Q: The target is a 50S ribosomal protein L29 domain protein: MVRSLKMRDVKELEELLSSYRFLKVEINDLKLRELEEQINLKDEIKKRERKIARIDNAIKSLNHKERLVINERYLEGMGRQSWKLISKSLFLSRTRCYELKVSALNKLNKII

The starting minibinder is: SEEEEGEDLSLEEFYERMDRLGYSEDFTRLYFRDEFGTDIEEAGPENNRARWRRHTREALADLEAENAEEAQQ

Here is the predicted structure of the unmutated complex.
Amino acid sequence: MVRSLKMRDVKELEELLSSYRFLKVEINDLKLRELEEQINLKDEIKKRERKIARIDNAIKSLNHKERLVINERYLEGMGRQSWKLISKSLFLSRTRCYELKVSALNKLNKII
Amino acid sequence: SEEEEGEDLSLEEFYERMDRLGYSEDFTRLYFRDEFGTDIEEAGPENNRARWRRHTREALADLEAENAEEAQQ
Repeated sequence: MVRSLKMRDVKELEELLSSYRFLKVEINDLKLRELEEQINLKDEIKKRERKIARIDNAIKSLNHKERLVINERYLEGMGRQSWKLISKSLFLSRTRCYELKVSALNKLNKII
Repeated sequence: SEEEEGEDLSLEEFYERMDRLGYSEDFTRLYFRDEFGTDIEEAGPENNRARWRRHTREALADLEAENAEEAQQ
């Protein structure tokens, strides 16, 4: 019964995207703990893997520049590079980068 | 719904404050529309003072925080 999210849930989407690299680190940590402590953490690992898979799949709907902006803003680094730094990195105006973010989040909000 | 007494920025003053933070008028129009759902020219202080005051305060606070985090490594 998971339903597609509307514009009101954009903040939740941003939080999910920002968690992306932490999910990867957490999965690796859970797998190491399973091995070292001989305990079963498969449900915790699967939960996190499903979130990553949903993000990875939704990103396929984005064009190249949209993907670059989403990567810089949410998926890489400390989870939020400033618009100035993103603009500089991508050689696009801040306005253009923000437009790409809006377009990308609208697409992702329909899929995730 | 009761308004608090406070400073109401004119549209021009808001643009100037955003410019001091490093954000052009084009960015400001796009940001305002995206964040608050209405065109900045139609949302001006003339139409709803309390809403205008709240939105301009939120925008400035959020983008000041953005600039402060940029300075951190």

A: All structures and binding effects here are computed, not measured.

Q: The first candidate is E35→W, in helix 2 of a binder with no reliable pose to show contacts. True or false: it is predicted to outperform the start.

A: True, by a wide margin, and it becomes the best design so far. W35 only grazes target M7 and Y98, so its contacts hardly explain the gain.

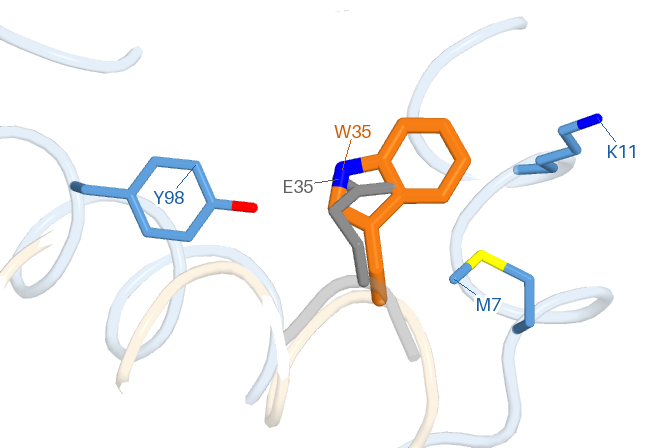
E35→W near target M7 and Y98, with the old side chain gray, the new one orange and target residues blue. Only one of the repeated predictions is pictured each time, with dashes for its possible hydrogen bonds; only those that persist from model to model count as bonds in the text.

Q: Binder L30, in helix 2, rests against target Y98 and E99. Does L30→M improve predicted binding?

A: No, it makes it much worse, leaving no reliable pose. Flexible methionine may fit less well than a branched side chain.

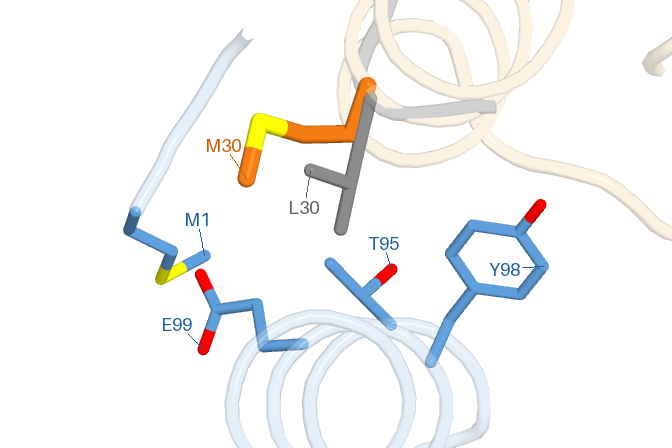
L30→M, overlaid on the earlier pose, near target Y98 and E99.

Q: Binder Y31 also lies against target Y98. Tell me whether L30→V/Y31→F leaves predicted binding better or worse.

A: Better, and both replacements stay. Both positions keep their partners, while binder F27 and E70 gain hydrogen bonds to target T95 and S82. Smaller, nonpolar side chains may let the helix settle, though neither can be credited alone.

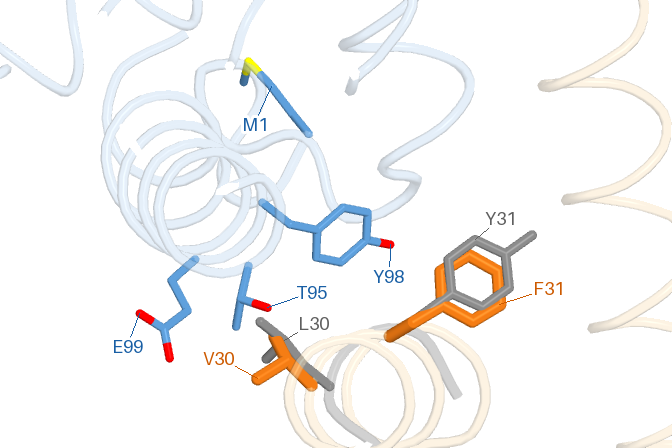
L30→V/Y31→F near target T95, Y98 and E99.

Q: Binder F27 contacts target R94, T95 and Y98, F31 contacts Y98, and the terminal Q73 hydrogen-bonds to the backbone of target R80 and S82. Is the target expected to be bound less tightly after F27→M/F31→N/Q73→N?

A: Yes, far less, with no dependable pose. Losing two aromatic rings probably spoils the packing, but the shorter amide could also contribute.

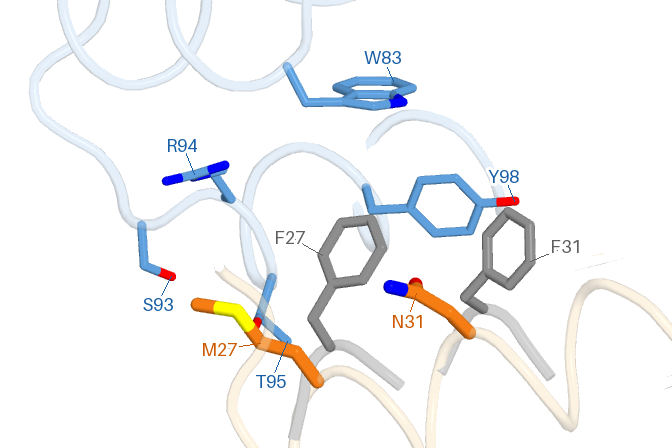
F27→M/F31→N, overlaid on the earlier pose, near target R94, T95 and Y98.

Q: Binder D26, in helix 2, grazes target T95, and E70, in helix 3, contacts target S82 and K84. True or false: D26→E/E70→K/Q73→I would outperform the best design so far.

A: False, it is predicted to do far worse and has no clear pose. Lysine may repel target K84, and isoleucine cannot make glutamine's side-chain hydrogen bonds.

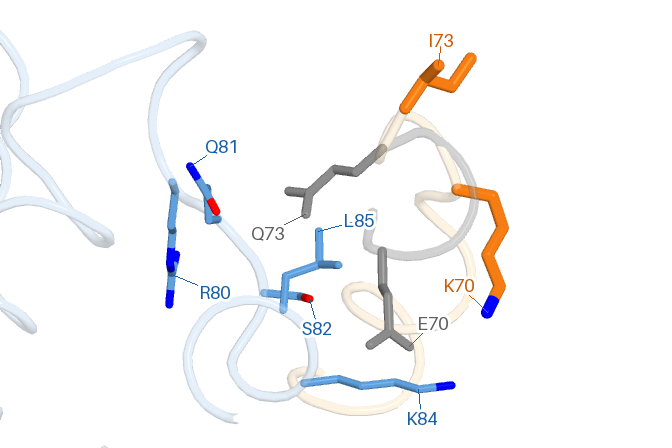
E70→K/Q73→I, overlaid on the earlier pose, near target R80, S82 and K84.

Q: Binder D34, in helix 2, hydrogen-bonds to target Y98 and pairs with K101. Binder E66, in helix 3, pairs with target R73 and contacts W83. Does D34→H/E66→Y/Q73→V improve modelled binding?

A: No, it is much worse, and the pose shifts. H34 meets target V102, L105 and N106, Y66 meets W83, R94 and Y98, and V73 has no steady partner. These contacts apparently cannot replace the lost salt bridges and hydrogen bonds.

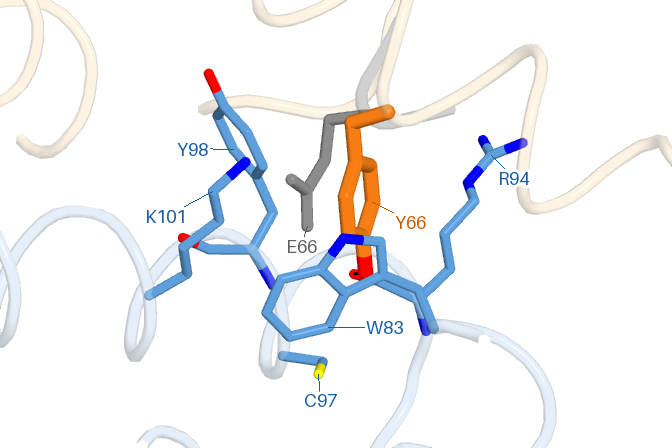
E66→Y, with the old binder overlaid on the new pose, near target W83, R94 and Y98.

Q: Binder F31 touches target Y98, and E70 hydrogen-bonds to target S82. Is predicted binding better or worse with F31→Y/E70→A?

A: Much worse, without a reliable pose. Alanine gives up that bond and the charge beside target K84, though the restored hydroxyl may matter too.

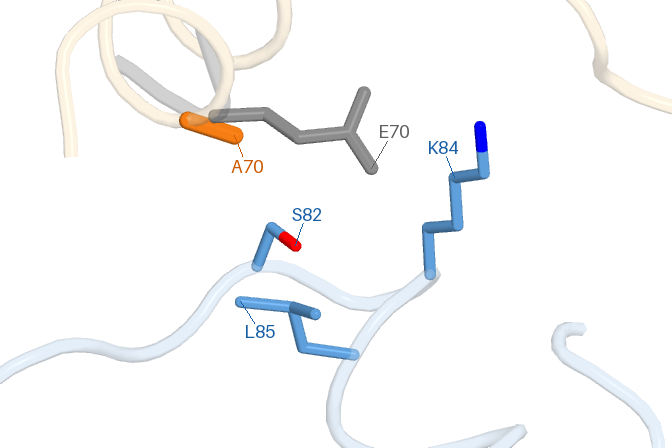
E70→A, overlaid on the earlier pose, near target S82 and K84.

Q: Binder F27 and D34 both touch target Y98. Will predicted binding be less tight after F27→Q/D34→M?

A: Yes, far less, and no pose is convincing. Losing either the ring or the acid that pairs with target K101 could be responsible.

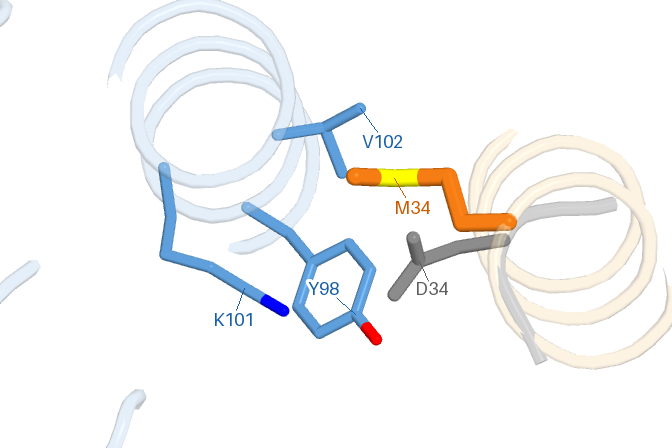
D34→M, overlaid on the earlier pose, near target Y98, K101 and V102.

Q: Binder Y23, in the loop before helix 2, just brushes target R94. True or false: Y23→K is predicted to bind better.

A: False, it falls far behind, with no settled pose. A positive charge beside arginine is probably unwelcome.

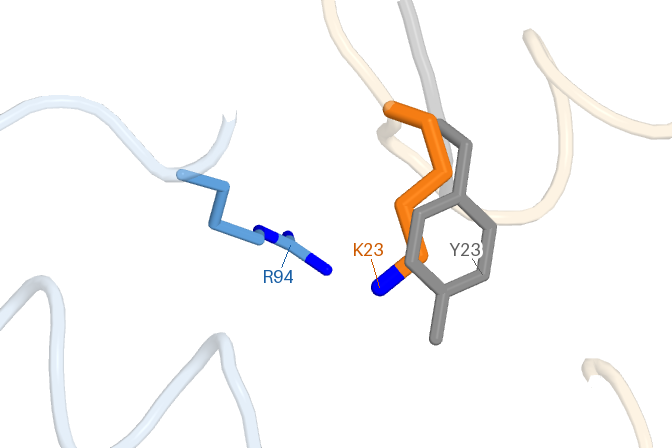
Y23→K, overlaid on the earlier pose, near target R94.

Q: Binder A50 and D62, in helix 3, have no steady target partners, while F31 has Y98. Does F31→Y/A50→E/D62→E improve predicted binding?

A: No, it is much worse and lacks a reliable pose. Tyrosine at 31 is now shared by two losing candidates, which casts suspicion on its hydroxyl without isolating it.

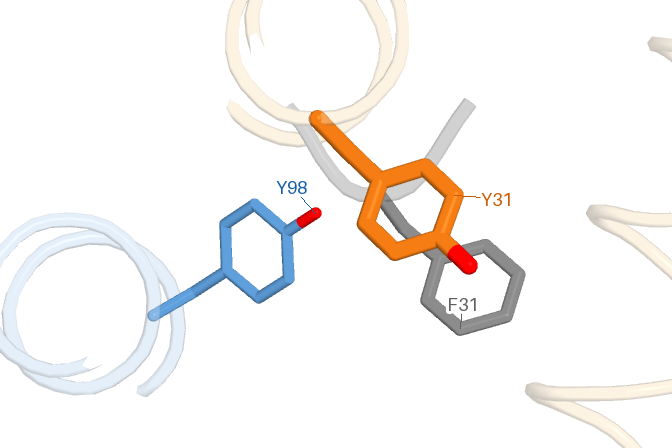
F31→Y near target Y98.

Q: Binder E66 pairs with target R73 and hydrogen-bonds to the backbone of W83. Tell me whether E66→Y alone is predicted to bind better or worse.

A: Far worse, with no clear pose. This isolates the replacement and suggests that the acid anchors helix 3.

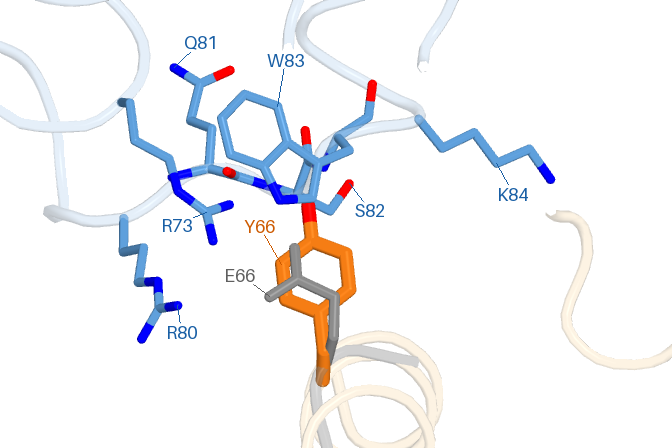
E66→Y, overlaid on the earlier pose, near target R73 and W83.

Q: Binder E69, in helix 3, has no steady target contact. Is binding expected to be less tight after E69→M?

A: No, tighter, and this becomes the best design so far. M69 lies against target R80 and S82, probably adding useful nonpolar contact. The binder's hydrogen bond to the S82 side chain passes from E70 to Q73, and binder Y23 leans on target R94.

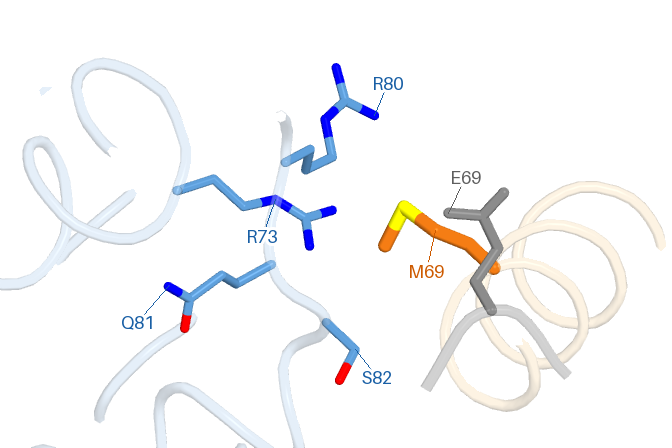
E69→M near target R80 and S82.

Q: Binder D34 now pairs with target R3 and K101 and hydrogen-bonds to Y98. True or false: D34→E would come out ahead.

A: False, it is predicted to be far worse, with no dependable pose. The charge is unchanged, so the extra length may not suit these surroundings.

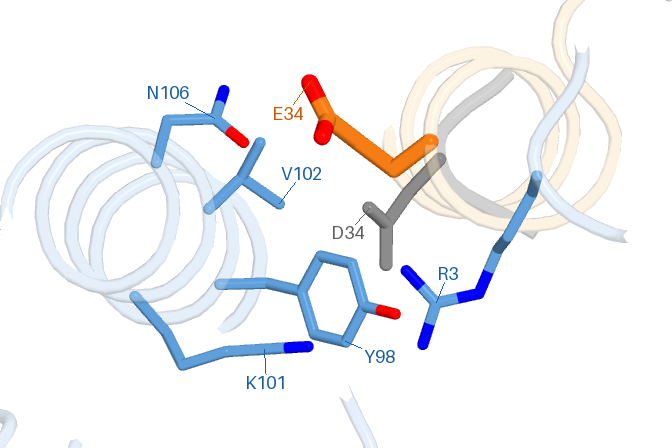
D34→E, overlaid on the earlier pose, near target R3, Y98 and K101.

Q: Binder Y23 rests on target R94, and M69 on target R80 and S82. Does Y23→W/M69→Q improve modelled binding?

A: No, it is much worse, and the pose is uncertain. The larger ring may crowd the loop, or glutamine may forfeit methionine's packing.

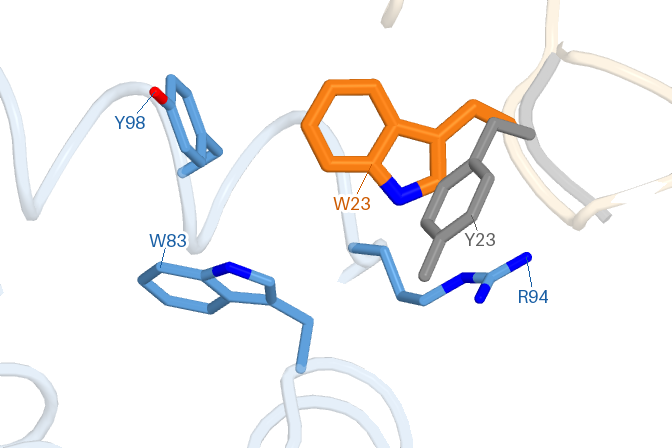
Y23→W, overlaid on the earlier pose, near target R94.

Q: In helix 2, binder R33 has no steady partner, D34 pairs with target R3 and K101, and W35 contacts target R3 and M7. Is predicted binding better or worse with R33→E/D34→E/W35→Y?

A: Better, and all three replacements stay. E33 remains unpartnered, but E34 and Y35 form backbone-to-backbone hydrogen bonds with target M7 and R8. Binder F36 and E58 also engage R8, while V30 leaves target Y98 and E99. Glutamate at 34, harmful alone, apparently suits this new grip on the target's loop.

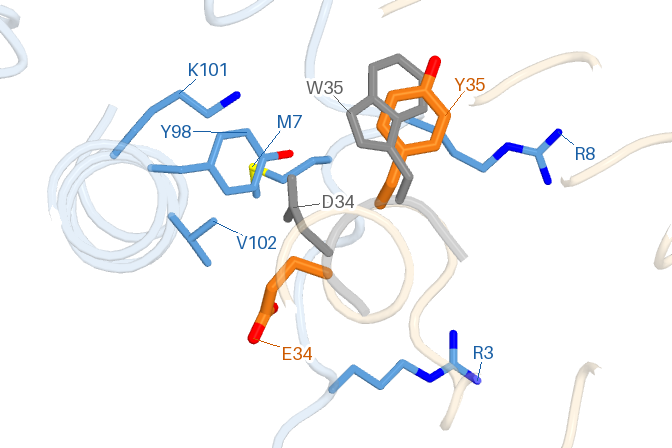
D34→E/W35→Y near target M7, R8 and V102.

Q: Binder E34 bonds to target M7 and touches V102. Will predicted binding be less tight after E34→D?

A: Yes, less tight. D34 regains target Y98 and K101, but the backbone bonds to M7 and R8 disappear. The preferred acid seems to depend on its neighbors.

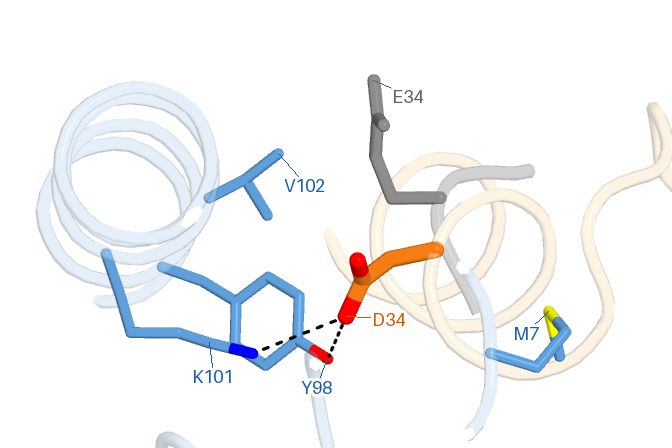
E34→D near target M7, Y98 and K101.

Q: Binder F31 lies on target Y98, and F36, in helix 2, on target R8. True or false: F31→M/F36→Y is predicted to outperform the best design so far.

A: False, it does far worse. M31 still touches Y98, but Y36 moves to target M7, and both backbone bonds to that loop vanish. Either replacement could have disturbed the grip.

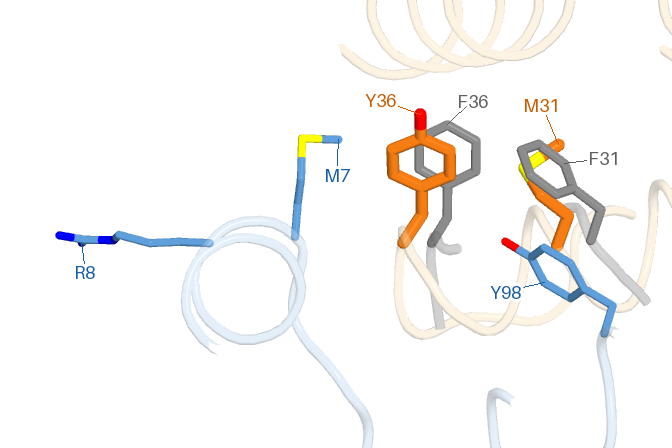
F31→M/F36→Y near target M7, R8 and Y98.

Q: Binder G22, in a loop, hydrogen-bonds through its backbone to target R94. Does G22→P improve predicted binding?

A: No, it makes it much worse, leaving no reliable pose. Rigid proline probably cannot adopt the loop shape that glycine allows.

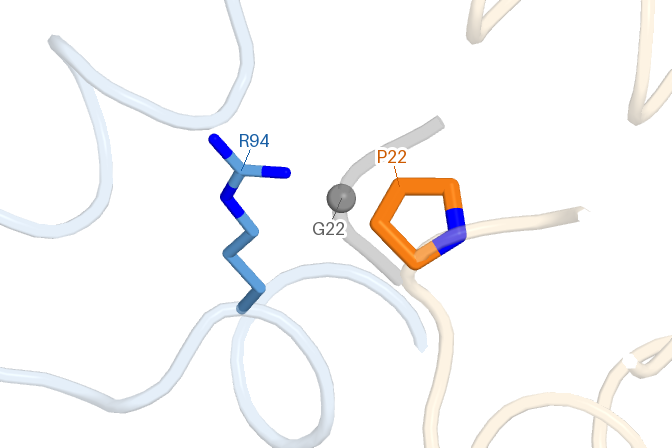
G22→P, overlaid on the earlier pose, near target R94.

Q: Binder E58, in helix 3, forms a salt bridge with target R8. Tell me whether E58→M leaves modelled binding better or worse.

A: Much worse. M58 finds no steady partner, and the backbone bonds to target M7 and R8 go too, suggesting that the salt bridge holds that loop in place.

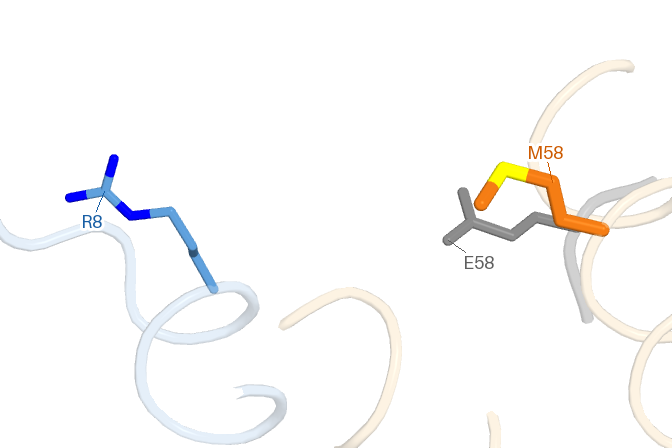
E58→M near target R8.

Q: Which design is best overall?

A: The one with L30→V/Y31→F/R33→E/D34→E/W35→Y/E69→M relative to the start, predicted to bind far better and in a well-defined pose: SEEEEGEDLSLEEFYERMDRLGYSEDFTRVFFEEYFGTDIEEAGPENNRARWRRHTREALADLEAENAMEAQQ

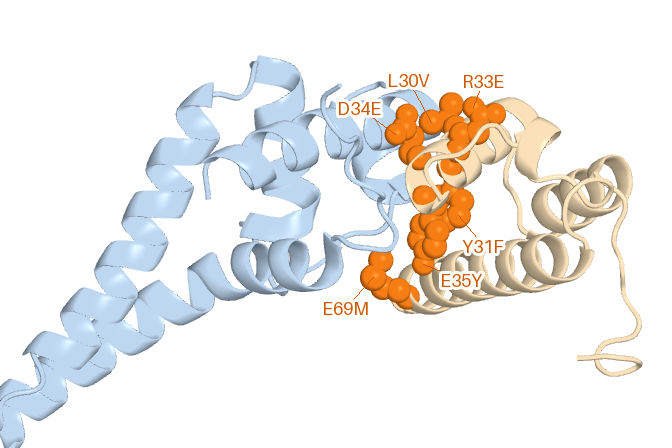
The final complex, with the target pale blue, the binder pale orange and side chains differing from the start as orange spheres.

Q: What does this target want from a binder?

A: The predictions favor nonpolar packing along the target's R94, T95 and Y98, supplied by binder Y23, F27, V30 and F31, with glycine at 22. They favor acids facing target arginines: binder E58 for R8 and E66 for R73. Binder E34, Y35 and F36 together hold the target's M7 and R8, while M69, E70 and Q73 offer nonpolar, acidic and hydrogen-bonding side chains to the target stretch from R80 to L85.

They disfavor uncharged residues at binder 58 or 66, lysine at 23, proline at 22, methionine at 30, and changing the acid's length at 34 without regard to its neighbors. Support for the particular side chains at 27, 31, 36, 70 and 73 is less direct, since those change only alongside other positions.